Scientist: The target is a bacterial carrier domain-containing protein.

Target sequence: MRILEELEKVLLAEIAVGLGKTSLEPDEDLLEQGIIDSLGLMKLIAFMEKTFDIKIIDEEIIPENFQCLNSMVKLVEQQMQNQAV

Starting binder: SLEELVANLRIELEVLEKLHEAIKNDDDPSDEILADIQKVIDHLKVFFAYDDPRKAPIPAADLSKMILDVIIKAPQKFKSIVMDVYEEVMN

Predicted complex (target, then binder):
Amino acid sequence: MRILEELEKVLLAEIAVGLGKTSLEPDEDLLEQGIIDSLGLMKLIAFMEKTFDIKIIDEEIIPENFQCLNSMVKLVEQQMQNQAV
Amino acid sequence: SLEELVANLRIELEVLEKLHEAIKNDDDPSDEILADIQKVIDHLKVFFAYDDPRKAPIPAADLSKMILDVIIKAPQKFKSIVMDVYEEVMN
Repeated sequence: MRILEELEKVLLAEIAVGLGKTSLEPDEDLLEQGIIDSLGLMKLIAFMEKTFDIKIIDEEIIPENFQCLNSMVKLVEQQMQNQAV
Repeated sequence: SLEELVANLRIELEVLEKLHEAIKNDDDPSDEILADIQKVIDHLKVFFAYDDPRKAPIPAADLSKMILDVIIKAPQKFKSIVMDVYEEVMN
């Protein structure tokens, strides 16, 4: 499963629906551009937890972890590694 | 759409008010964070005083960004309150 592809798909399909975007650059700032709002962030967190079978703890809900696709990929990868048994 | 964005801002106002109260009642409240949140609450109240949201001094999209900024920077122990409010409203 490609983490980047799944995150881009949900962002385009469910969070950035009205923006007319068909793709996102992996290092494009999603917070500064307003592509992710707080409701979008909560939907995205729920998607990450369900799709990748991880928990996003409150300490990880910080701007640097959600700033762009690449940052979110690193967050998911870190949580998958940290929560693997 | 602008209508959906305005509806979301009403949800966000409730979130911010609950977050502000929770931080204020904490054992070690941050006056700076409280002031930042209150400033955004005040901007939202001004926004909702306008019949036409396009005439408000701060556009709805800018307010949405300001709201996310204060929520995501809030102390981690209060983020569960934010999540609970969103779950309540989204149901």

All structures and effects on binding here come from computed models of the complex, not from measurements.

What do L68F in the binder's helix 3 and K79N in helix 4 do?

Colleague: They are predicted to be harmful, so the starting design stays as the baseline. L68 rests against target D37 and S38, while K79 touches target D58 and I61 and hydrogen-bonds to the I61 backbone. The mutant cannot be placed reliably, leaving its contacts unknown.

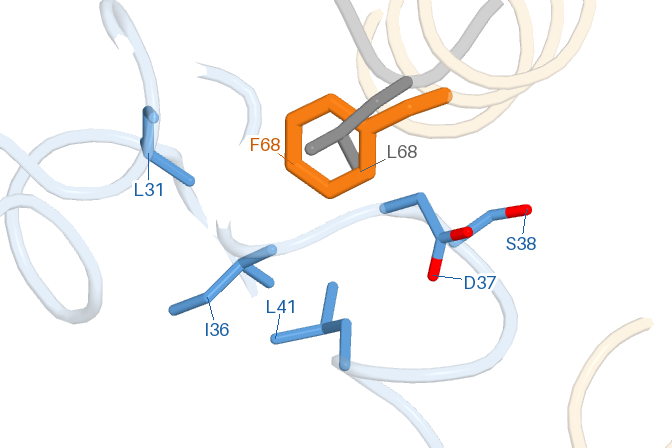
L68F near target D37, S38 and L41, with the old side chain gray, the new one orange and target residues blue. In every panel, a dashed line is a polar contact in that particular model; the text follows the consensus of the predictions, so the two can differ.

Scientist: What about S64N and I67T, both in helix 3?

Colleague: This pair is predicted to be harmless but brings no gain, and is not kept. S64 only grazes target D37, and I67 target S38, so there may be little to lose. The mutant's position is uncertain.

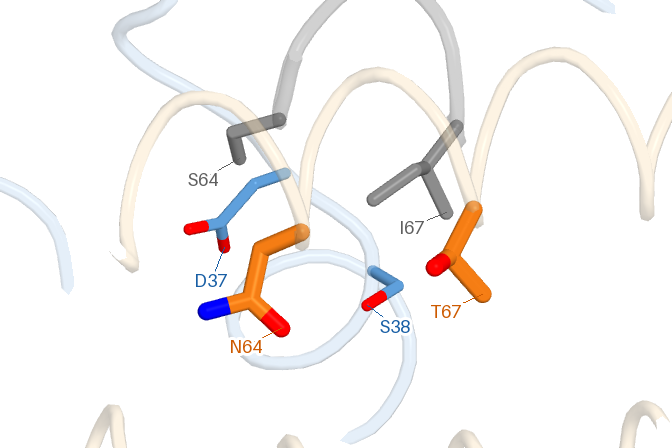
S64N and I67T beside target D37 and S38.

Scientist: And L68W with I72E, in the same helix?

Colleague: The prediction is that they are harmful. No dependable pose emerges, but tryptophan may crowd target D37 and S38, and glutamate puts a charge where isoleucine meets the nonpolar target residues I62 and P63.

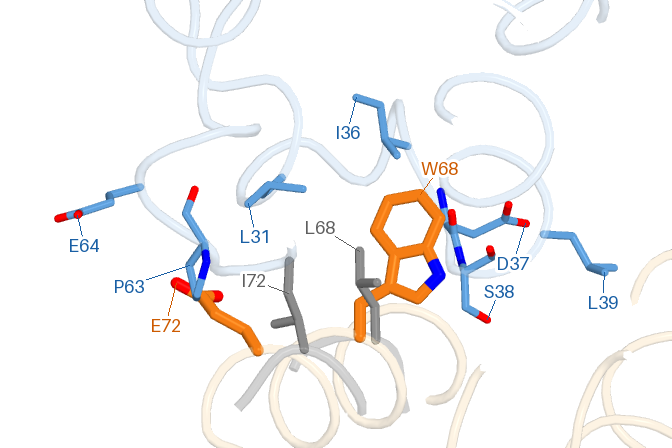
L68W and I72E overlaid on the baseline pose, near target D37, S38 and P63.

Scientist: How does E12L in helix 1 fare alongside L68M?

Colleague: That combination is predicted to be harmful. Leucine cannot make E12's side-chain hydrogen bond to target S38, though with two swaps and no trustworthy placement, the cause stays open.

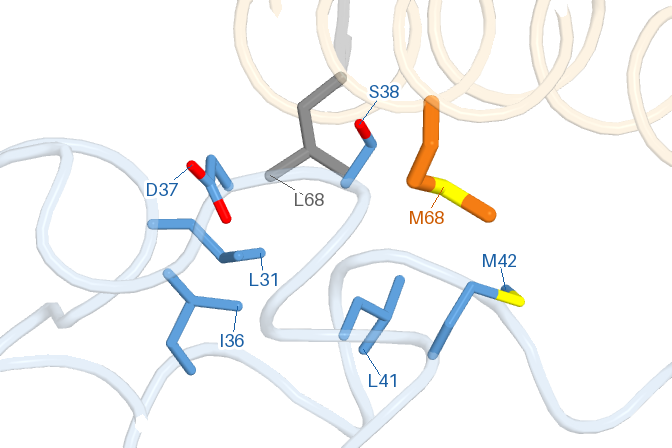
L68M with target D37, S38 and L41.

Scientist: Suppose helix 3 takes K65Y and I71S?

Colleague: Those swaps are predicted to be harmful. K65 only brushes target E32, as I71 does target S38, and the mutant has no clear pose, so the contacts don't explain the loss.

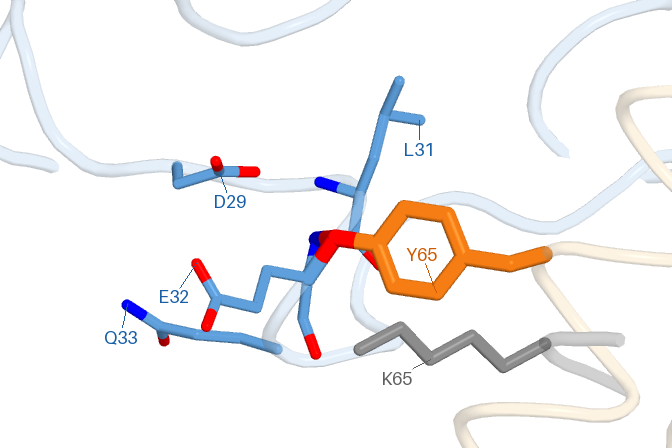
K65Y near target L31, E32 and Q33.

Scientist: What happens with K65I and P75L, also in helix 3?

Colleague: They are predicted to be very helpful, and both enter the baseline. P75 has no consistent contact, whereas leucine packs against target M42 and I61. I65 makes no lasting contact. Elsewhere, binder I71 gains target S38, binder I72 gains target L41, and binder Q76 trades its contact with target D58 for a hydrogen bond to the I61 backbone. Leucine plausibly covers a hydrophobic patch, and removing proline may steady the helix, but neither swap is tested alone.

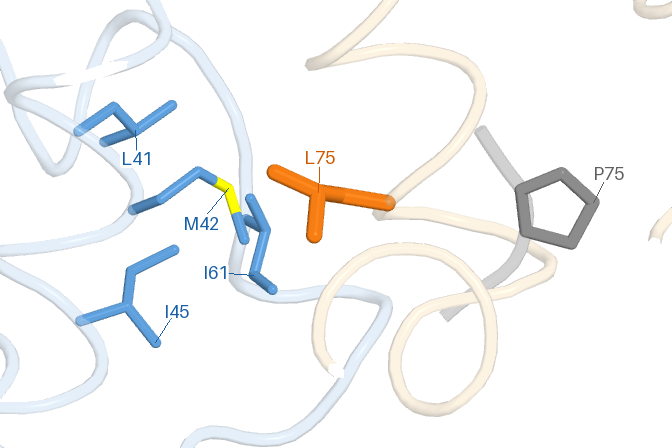
P75L with the two designs superimposed, beside target L41, M42, I45 and I61.

Scientist: From there, what do I72K in helix 3 and Y86F in helix 4 do?

Colleague: They are predicted to be harmful, so the baseline holds. I72 lies against target L41 and P63, while lysine scarcely reaches L41. F86 keeps tyrosine's contacts with target L39 and M42 and adds K43. A charge at a nonpolar site seems the likelier problem, although binder E12 also ends up near the like-charged target D37.

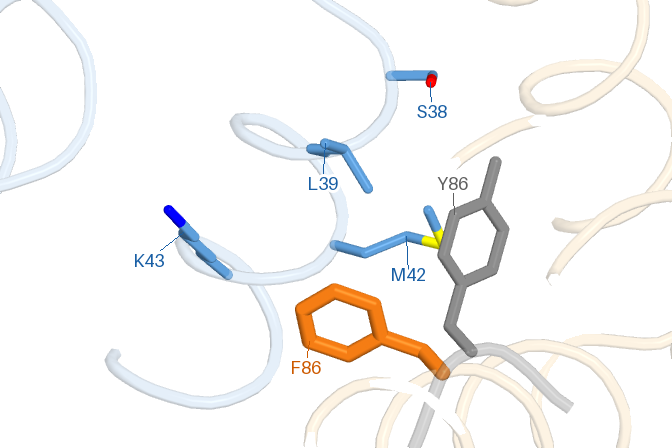
Y86F among target L39, M42 and K43.

Scientist: How about E12Q in helix 1 with A49E in helix 2?

Colleague: This pair is predicted to be helpful, and the mutant becomes the baseline. E12 hydrogen-bonds to target S38 and the L39 backbone; glutamine bonds to target D37 instead and still leans on L39. Binder I11, L68 and I71 pick up target L39, L41 and M42 respectively, while binder L75 loses M42 and binder M90 loses L39 and K43. Removing a negative charge near D37 may be the benefit. The binder's E49 has no stable target contact, but could contribute indirectly.

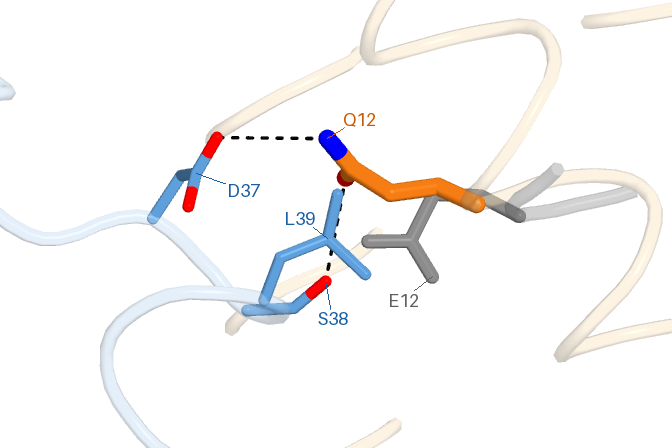
E12Q beside target D37, S38 and L39.

Scientist: What if N8E in helix 1 is combined with L68M?

Colleague: The effect is predicted to be very harmful. N8 sits against target L39, whereas glutamate lies close to target D37, where the two acids probably repel. Methionine keeps leucine's contact with target S38 but exchanges L41 for I36 and D37. Binder I72 loses target L41 as well.

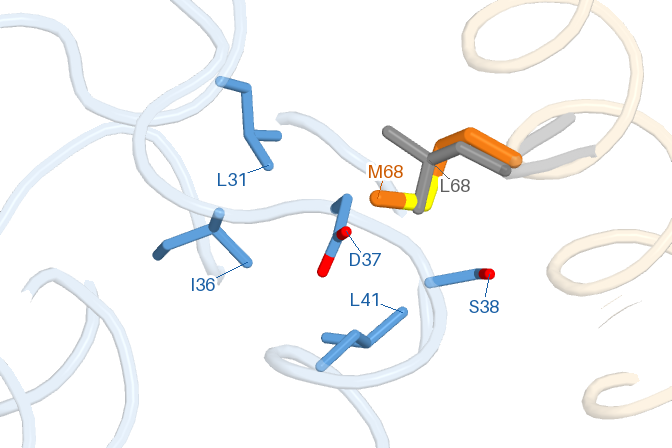
L68M with target I36, D37, S38 and L41.

Scientist: And N8D with K79R?

Colleague: These are also predicted to be very harmful. Aspartate likewise gives up target L39 and brings a negative charge near D37, and binder Q12 loses both those partners. In the baseline, K79 forms a salt bridge with target E49, hydrogen-bonds to the I56 backbone and touches I61. Arginine keeps these and adds a bridge to target D58, but approaches the positive target K55. Repulsion at either site could outweigh the added bridge.

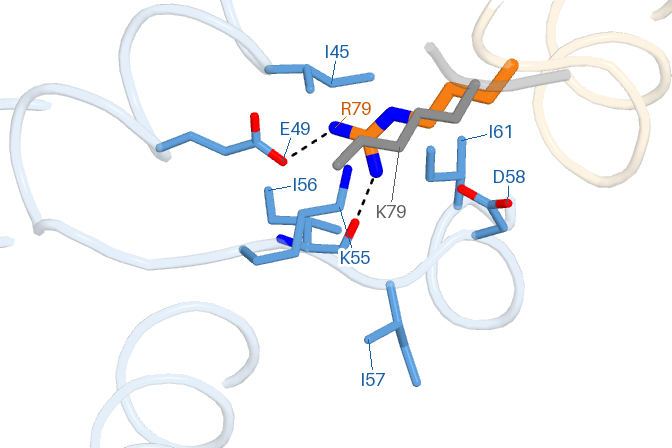
K79R among target E49, K55, I56 and D58.

Scientist: What does K79R do when its partner is L68I?

Colleague: Together they are predicted to be very harmful. Arginine again bridges target E49 and D58 while nearing K55, and here it loses I61. I68 retains target S38 and L41 and adds I36 and D37. Meanwhile, binder N8 and I11 come off target L39, and binder Q12 loses its bond to D37. The local gains may come at the cost of helix 1's fit.

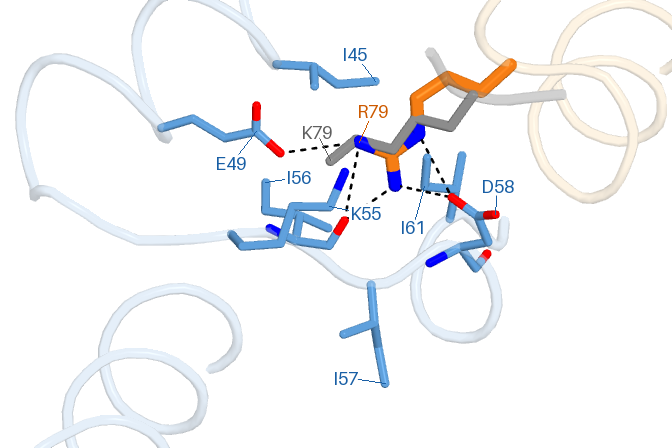
K79R with target E49, K55, D58 and I61.

Scientist: How do L75Y in helix 3 and M83Y in helix 4 fare?

Colleague: The two tyrosines are predicted to be very harmful. L75 nestles against target L41, I45 and I61, while Y75 meets M42 and I61. M83 covers target M42, I45 and A46, but Y83 merely skims M42. Binder K79 also loses its bonds to target E49 and I56, pairing with D58 instead. The rigid, hydroxyl-bearing rings probably fit this hydrophobic patch less well than leucine and methionine.

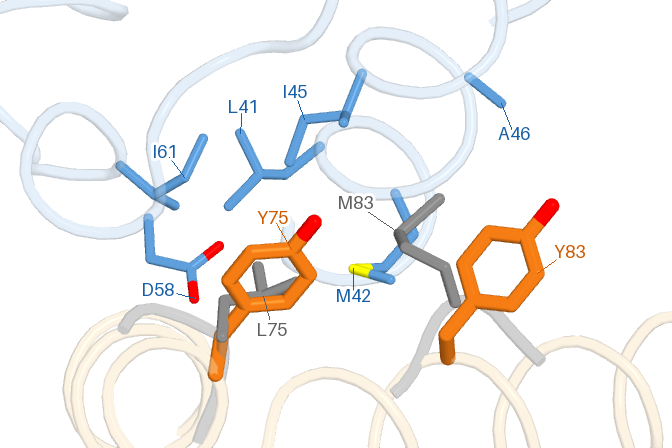
L75Y and M83Y near target L41, M42, I45, A46 and I61.

Scientist: What about Q12M, along with V82W in helix 4?

Colleague: That mutant's swaps are predicted to be very harmful, and it has no reliable pose. Methionine cannot reproduce Q12's hydrogen bond to target D37, and tryptophan may be too large where V82 meets target M42. Either could be responsible.

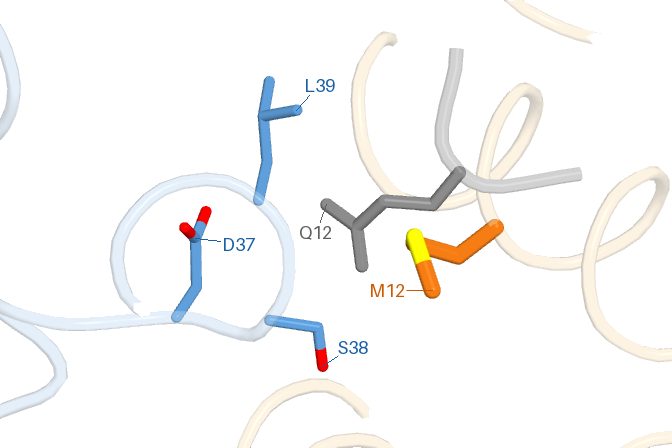
Q12M beside target D37, S38 and L39.

Scientist: Suppose the swaps are Q12K and L68N?

Colleague: They are predicted to be very harmful. Lysine turns the hydrogen bond with target D37 into a salt bridge and keeps L39. Asparagine touches D37 and hydrogen-bonds to the side chain and backbone of target S38, but loses leucine's contact with L41. The new polar bonds may not repay the lost hydrophobic packing and the cost of shedding water.

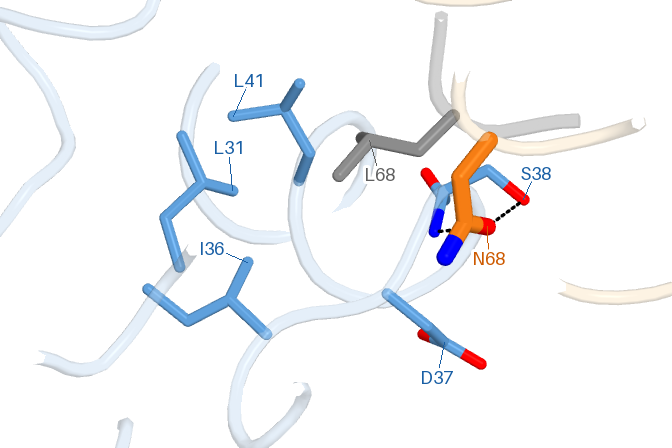
L68N near target D37, S38 and L41.

Scientist: And L68N with Q76Y, both in helix 3?

Colleague: Here too the swaps are predicted to be very harmful. They remove the leucine that meets target S38 and L41 and the glutamine that bonds to the target's I61 backbone. The modelled placement is too uncertain to show what replaces those contacts.

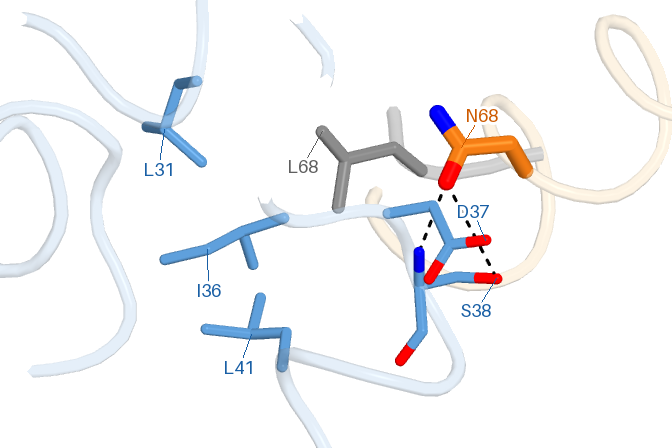
L68N with target I36, D37, S38 and L41.

Scientist: What comes of Q12Y with I67A?

Colleague: This pairing is predicted to be very harmful. Tyrosine preserves the hydrogen bond to target D37 and the contact with L39, and also presses against D37. Alanine, like isoleucine, hardly touches target S38. Binder N8 loses target L39, but the contacts don't readily explain so large a drop.

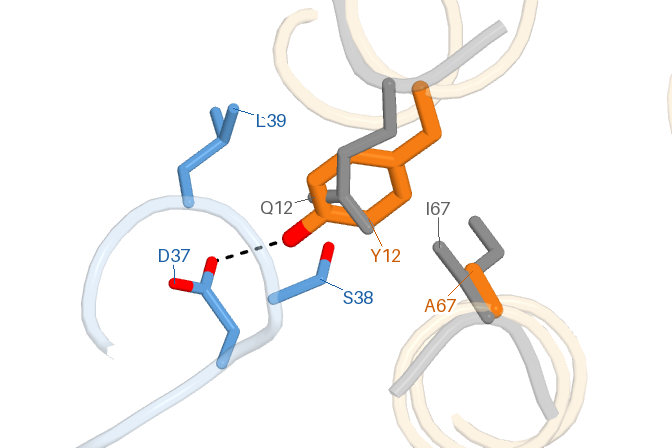
Q12Y and I67A beside target D37, S38 and L39.

Scientist: Which design comes out best overall?

Colleague: The baseline carrying E12Q, A49E, K65I and P75L. It is predicted to be far better than the start, with a confidently modelled interface.

Its sequence: SLEELVANLRIQLEVLEKLHEAIKNDDDPSDEILADIQKVIDHLKVFFEYDDPRKAPIPAADLSIMILDVIIKALQKFKSIVMDVYEEVMN

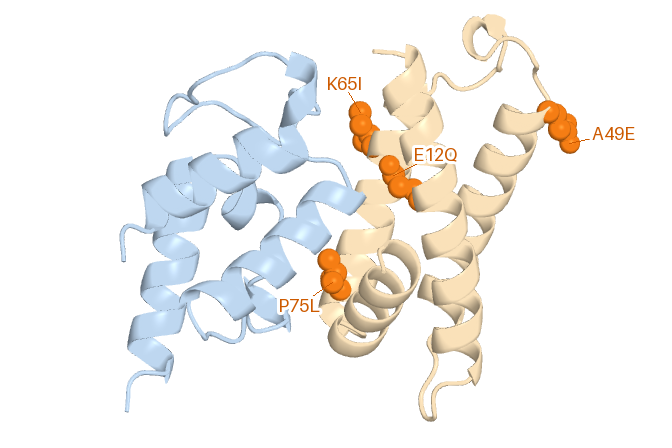
The final complex, with the target pale blue, the binder pale orange and the E12Q, A49E, K65I and P75L side chains as orange spheres.

Scientist: So what does this target want from a binder?

Colleague: The predictions favor moderately sized hydrophobic side chains over target L41, M42, I45, A46, I61 and P63. Binder L68, I71, I72 and L75 supply these from helix 3, and V82 and M83 from helix 4, with Y86 lying across target M42 and K43. In helix 1, N8, I11 and Q12 gather around target L39.

Around that patch, they favor specific polar partners: neutral glutamine at binder position 12 for target D37, glutamine at 76 for the target's I61 backbone, and lysine at 79 for target E49 and the I56 backbone.

They disfavor acids near target D37, especially at binder position 8, along with charges at 72, large aromatics at 75, 82 and 83, and every tested replacement for L68 or K79. Since the swaps all come in pairs, these preferences are inferences about individual positions. An extra salt bridge or hydrogen bond is no guarantee of better predicted binding when existing packing is lost.